User: The target is the flagellar secretion chaperone FliS from a Zixibacteria bacterium: MMNNNVKKYEAVDTLGRTSVELVVKVYDGAIASLKQAAGAYQKGQTKEGYDSIEKAKKFVVHLYTTLDEDKGQDIARRLSQLYAYVIEKLNIVQATKDLSLIDDSITVLSNVREGWDQLAGQIKHTTAKTENEPHQEKPVRGVSFSI

The starting design is an 89-residue minibinder: QEESKEGEEELYKYFVSVFEIIEKLLKKSKGPGKRILEKFEQYLFPFLQVYLIVKQEPDLSPEEKDALYELIFEEFQEMVEKFLKKLAQ

Predicted structure:
């Protein structure tokens, strides 16, 4: 039984379970590290602040280095510019302890992260709404009240 | 080597057009309006990232990629239209 709706559903599931989930976790890691850095610098813990920025930079550098500008051309370039901008600001934080640049970086990454939440939700809703037709044989018998 | 390029090319061109328009508006914007546009642009970056992920995913067939490009295009359009509607308020 070859159904185009089933192929779309499976493609979305494959995409979400592999590459997209990893990208989202990298964003979360970067944001958490920046928040830790801000707290450390506010407490005068300069070494912990510096090390936390290094950790955040590693997450963003990972995003940066996985882009293929030959294949993605202008789109990959725009993403590269976003990540390079954040890395540059974090380098300045380590040199100057300018905490406003930490807040700016958290804001940028958090706005992108919010877009990931919306995109993931919209893909799931659209797939269920437009492509999942009357294959309603899935029983919900296994649904139980949470503990 | 004939790939299914029409849907992907349409999506690519639409992405570039929207981001170019936003960037032109950002150059003219100041104050709170600029921050709203910056946040909107940042909110759209995941669509670019998902496009690149789909393009290079070896576990997706060409048919699955085409279906995802169509889905991404529709969702991106809807997001842009929703934003424009909020600006008109």
């Amino acid at each position: 039984m070859m159904n185009n709706n089933v192929k779309k559903y499976e493609a979305v599931d494959t995409l979400g379970r592999t590459s997209v989930e990893l990208v989202v976790k990298v964003y979360d890691g970067a944001i958490a590290s920046l928040k830790q850095a801000a707290g450390a610098y506010q407490k005068g813990q300069t070494k912990e602040g510096y090390d936390s920025i290094e950790k955040a930079k590693k997450f963003v550098v990972h995003l940066y280095t996985t882009l293929d500008e030959d294949k993605g051309q202008d789109i990959a370039r725009r993403l590269s510019q976003l990540y390079a901008y954040v890395i540059e600001k974090l380098n300045i934080v380590q040199a100057t302890k300018d905490l406003s640049l930490i807040d700016d970086s958290i804001t940028v990454l958090s706005n992108v992260r919010e877009g990931w939440d919306q995109l993931a939700g919209q893909i799931k809703h659209t797939t269920a709404k437009t492509e999942n037709e009357p294959h309603q044989e899935k029983p919900v018998r296994g649904v139980s009240f949470s503990i | 080597q004939e790939e299914s390029k029409e849907g992907e090319e349409e999506l690519y061109k639409y992405f570039v057009s929207v981001f170019e328009i936003i960037e032109k508006l950002l150059k003219k914007s100041k104050g709170p309006g600029k921050r709203i546009l910056e946040k909107f642009e940042q909110y759209l970056f995941p669509f670019l990232q998902v496009y690149l992920i789909v393009k290079q995913e070896p576990d997706l067939s060409p048919e699955e990629k085409d279906a995802l490009y169509e889905l991404i295009f529709e969702e991106f359009q809807e997001m842009v239209e929703k934003f424009l509607k909020k600006l008109a308020q």

Where does it sit?

Model: Its second helix lies along a largely hydrophobic, helical surface that includes target Ile75, Leu79, Val112, Gly115, Trp116 and Leu119. Its first helix reaches target Asp74, Ile75 and Arg78, and its third reaches target Lys8, Ala11, Gln118 and Gln122. All structures and binding changes here are computed predictions, unconfirmed by measurement.

User: What does V50A do to the binder?

Model: It brings a large predicted loss. Binder Val50 rests against target Trp116 and Leu119, while alanine reaches only Trp116. The shorter side chain probably leaves hydrophobic space unfilled.

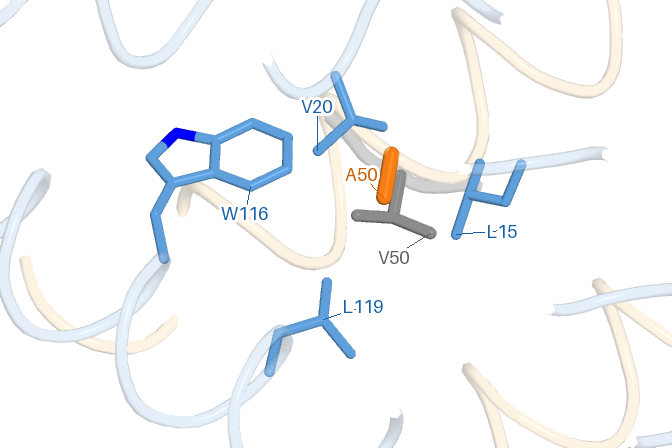
V50A, with the old side chain gray, the new one orange, and target Leu15, Val20, Trp116 and Leu119 blue. Each close-up shows one of several predicted models, with close polar atoms joined by dashes; the description keeps to bonds found in a majority of the models.

User: And I53F?

Model: This variant is predicted to bind far worse. Binder Ile53 touches target Leu15, Ser19 and Val20. Phenylalanine keeps Ser19 but trades the others for Val23 and Trp116, suggesting that the ring cannot settle where the branched chain fits.

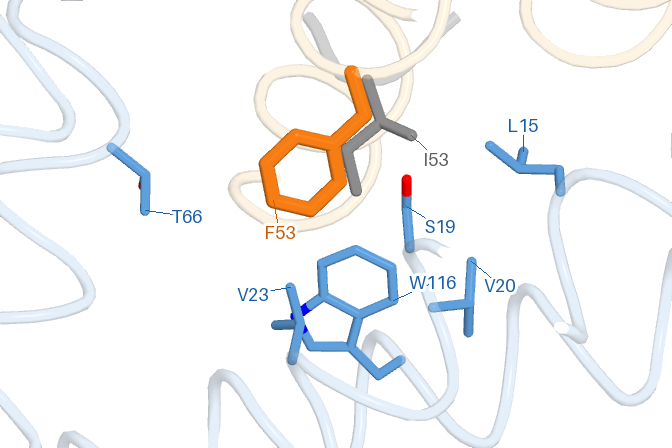
I53F among target Leu15, Ser19, Val20, Val23 and Trp116.

User: How about K39R?

Model: It is predicted to weaken binding. Arginine keeps the lysine's packing against target Asn111, adds a hydrogen bond to it and forms a salt bridge with target Glu114. These contacts do not explain the loss.

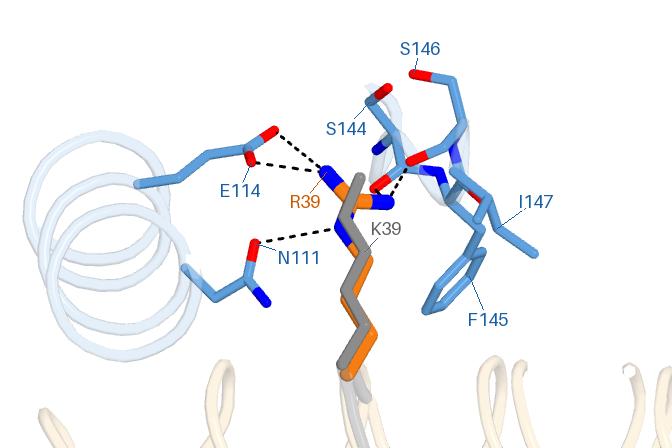
K39R beside target Asn111 and Glu114.

User: What happens with F19Y?

Model: The predicted loss is large. Binder Phe19 lies against target Arg78, which tyrosine only grazes. Elsewhere, polar contacts appear, but some packing against target Asp74 and Val20 disappears.

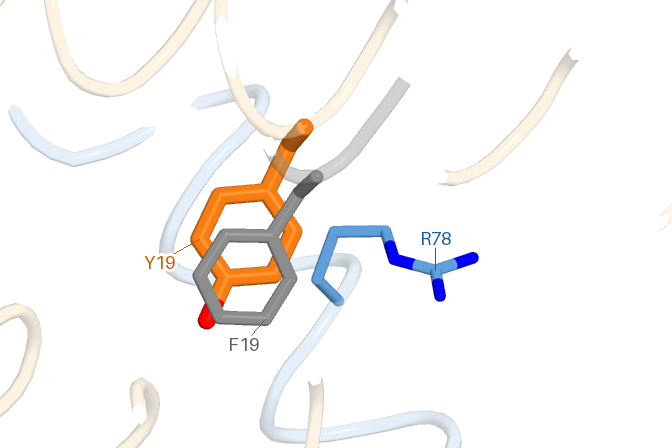
F19Y next to target Arg78.

User: And P46Y?

Model: This substitution is predicted to weaken binding sharply. Binder Pro46 nestles against target Val112, Gly115 and Trp116. The variant cannot be placed reliably, so its contacts are unknown, but tyrosine is plausibly too bulky for this close approach.

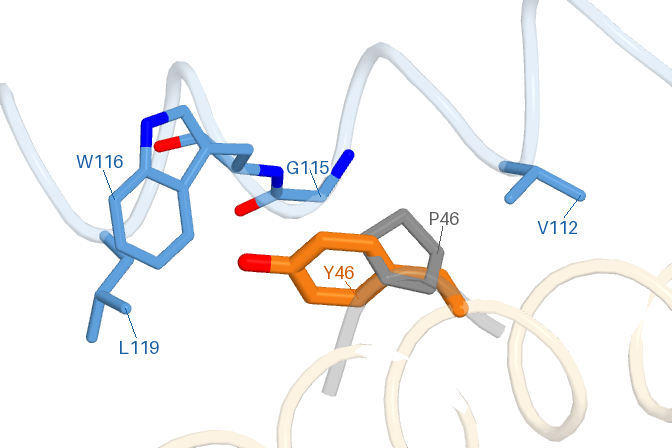
P46Y with target Val112, Gly115, Trp116 and Leu119.

User: What about L52Q?

Model: It gives a large predicted loss. Binder Leu52 contacts target Ile75, Ala76 and Leu79, whereas glutamine turns to hydrogen-bond with target Asp70. That bond apparently fails to repay the lost hydrophobic packing.

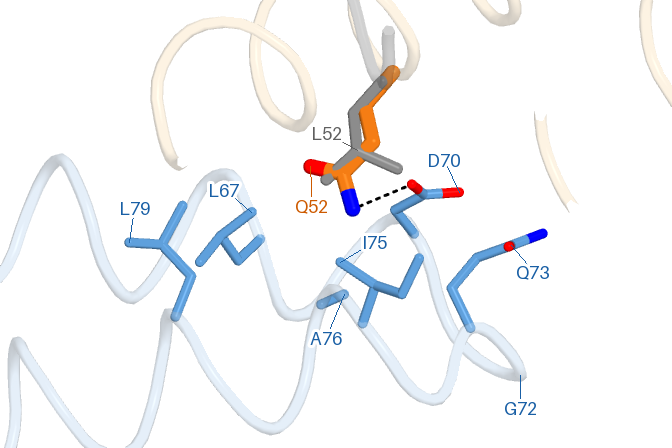
L52Q near target Asp70, Ile75, Ala76 and Leu79.

User: How does P46A/L48G fare?

Model: Predicted binding is essentially unchanged, so the starting design remains the best design so far. Binder Ala46 keeps all of proline's partners, consistent with a small residue fitting there. Binder Gly48 gives up most of leucine's contact with target Ile75, Arg78 and Leu79, though the pairing could hide offsetting effects.

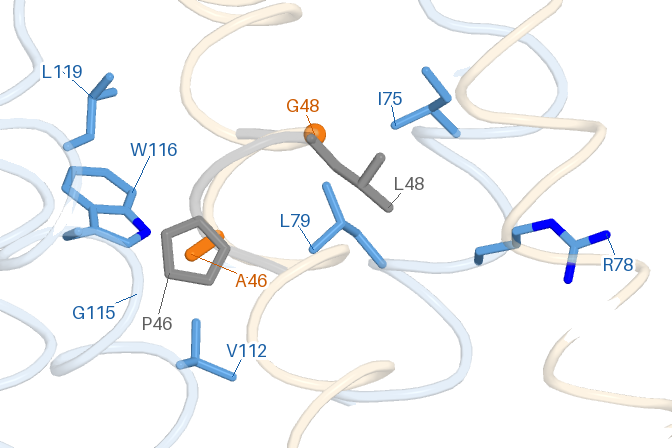
P46A/L48G with target Ile75, Arg78, Leu79, Val112, Gly115 and Trp116.

User: And F15H/E70K?

Model: The pair is predicted to bind worse. Binder Phe15 touches target Ile75, and binder Glu70 forms a salt bridge with target Lys8. Neither replacement holds a steady contact, so either the lost packing or the charge reversal could be responsible.

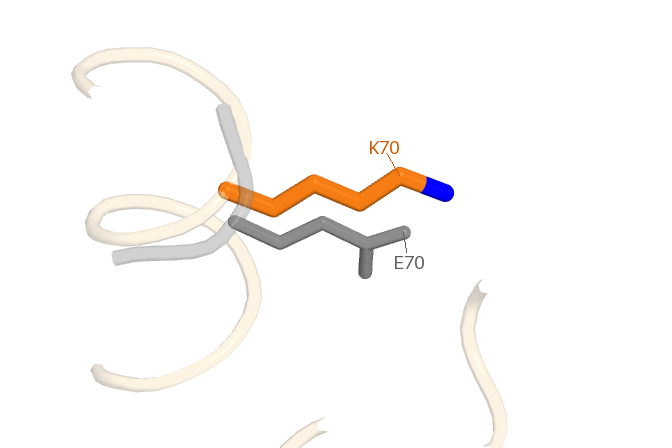
E70K, with the old binder overlaid on the new pose and no target residue near enough to draw.

User: What does F47L do?

Model: It is predicted to weaken binding greatly. Leucine still meets target Leu119, as phenylalanine does, but the binder shifts and its first helix loses contacts with target Asp74 and Arg78. The ring may help set the binder's orientation.

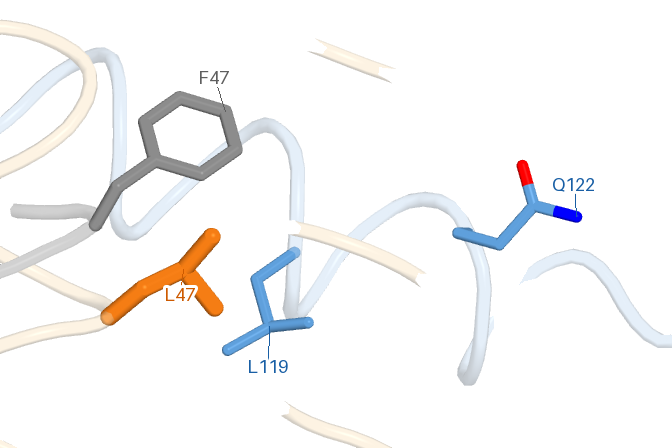
F47L beside target Leu119 and Gln122.

User: What about Y43F/E75L?

Model: This is a predicted gain, and the variant becomes the best design so far, with both substitutions carried forward. Binder Phe43 keeps tyrosine's contacts with target Glu114, Gly115 and Gln118 and adds Phe145. Binder Leu75 stays against target Gln122 without glutamate's hydrogen bond to Thr126. Less polar side chains may suit this stretch, but neither substitution can be credited alone.

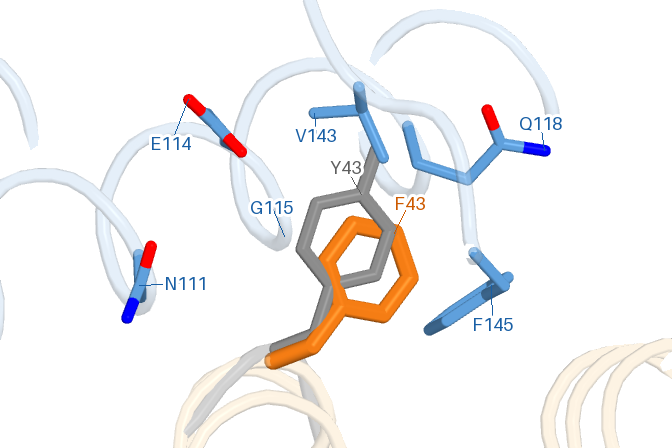
Y43F among target Glu114, Gly115, Gln118 and Phe145.

User: And V50A on this background?

Model: Again the predicted loss is large. Alanine keeps target Trp116 and loses Leu119 as before, supporting the idea that this position needs valine's bulk.

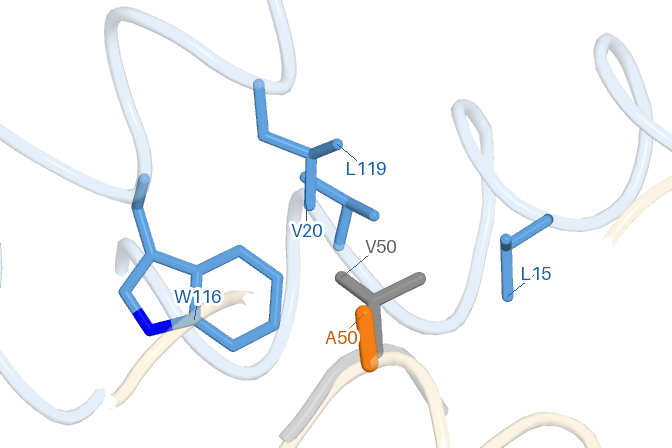
V50A with target Leu15, Val20, Trp116 and Leu119.

User: How does L60K do?

Model: It is predicted to bind worse. Leu60, in a binder loop, leans on target Ala11 and Thr14, which lysine hardly reaches. A charged side chain probably prefers solvent to this small patch.

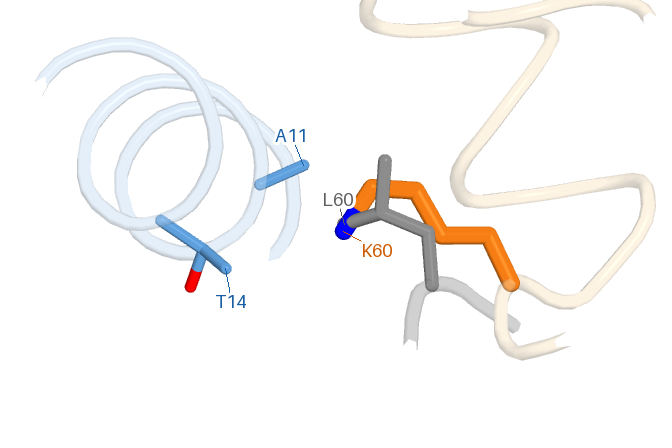
L60K beside target Ala11 and Thr14.

User: And F19Y/K86E?

Model: Together they give a predicted loss. This time binder Tyr19 stays against target Arg78, while binder Glu86 loses lysine's faint contact with target Phe145 and Ile147. Both variants containing Tyr19 fare worse, but lost Arg78 packing cannot explain both.

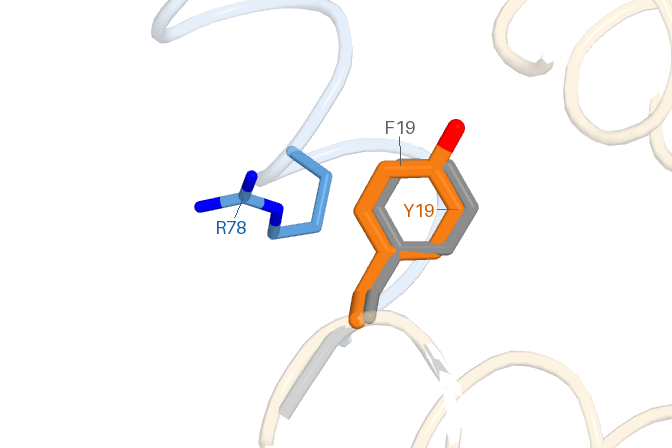
F19Y with target Arg78.

User: What about P46V/M79S?

Model: The pair is predicted to weaken binding. Binder Val46 keeps target Gly115 and Trp116 but loses Val112. Binder Ser79 exchanges methionine's packing against target Gln118 and Phe145 for a hydrogen bond to Gln122. Reduced packing at either position could be the cause.

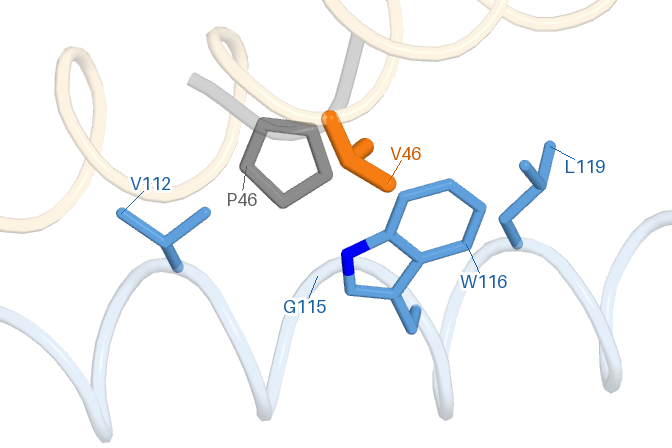
P46V near target Val112, Gly115, Trp116 and Leu119.

User: And M79K?

Model: It is predicted to strengthen binding and joins Y43F/E75L in the best design so far. Binder Lys79 hydrogen-bonds to target Gln118, replacing methionine's packing there and against Phe145. A long chain with a polar tip may suit this spot. Other contacts shift too: binder Glu23 gains a salt bridge to target Arg77, while binder Val50 loses target Leu119, so that contact alone seems not to explain valine's value.

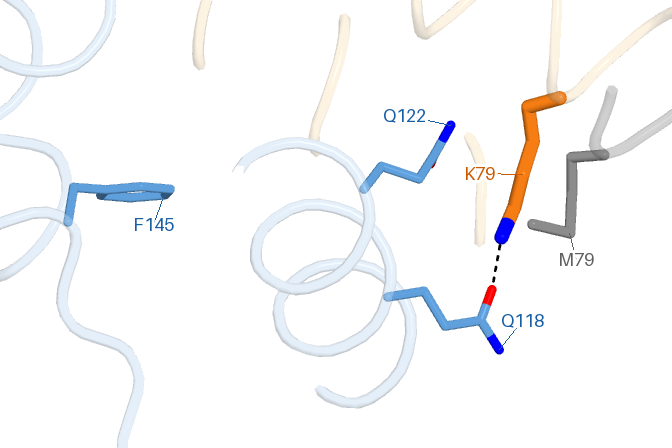
M79K with target Gln118, Gln122 and Phe145.

User: What does K55A do?

Model: The variant is predicted to bind far worse. Binder Lys55 sits near the similarly charged target Lys71. Alanine removes that apparent repulsion and touches Lys71, while binder Ile53 loses target Val23. The contacts offer no clear reason for so large a loss.

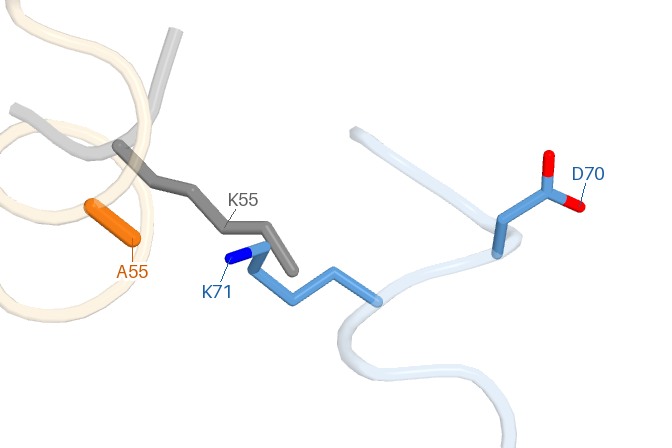
K55A beside target Asp70 and Lys71.

User: Which design is best overall?

Model: The Y43F/E75L/M79K variant, which has a confidently modelled interface and is predicted to bind far better than the start: QEESKEGEEELYKYFVSVFEIIEKLLKKSKGPGKRILEKFEQFLFPFLQVYLIVKQEPDLSPEEKDALYELIFELFQEKVEKFLKKLAQ

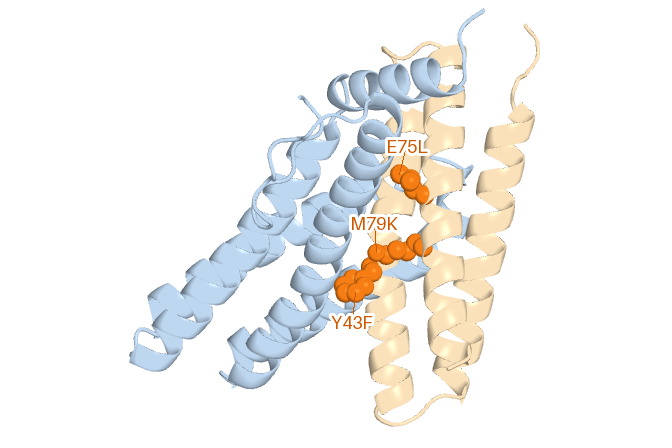
The final complex, with the target pale blue, the binder pale orange and the Y43F/E75L/M79K side chains as orange spheres.

User: What does this target want from a binder?

Model: The predictions favor a closely fitted, hydrophobic second helix. On the binder, that means a small residue such as proline at position 46, aromatic Phe47, and branched aliphatic Val50 and Ile53, together facing target Gly115, Trp116, Leu119 and Val20. Binder Leu52 and Phe19 are also preferred to the more polar replacements tried, although neither keeps a steady contact in the final model.

Around that core, the predictions favor binder Phe43 and Leu75 as a pair, hydrophobic Leu60, and lysines at positions 39, 55 and 79. They disfavor large rings at binder positions 46 and 53, shrinking Phe47, Val50 or Lys55, and assuming that an added salt bridge or a removed like charge must help.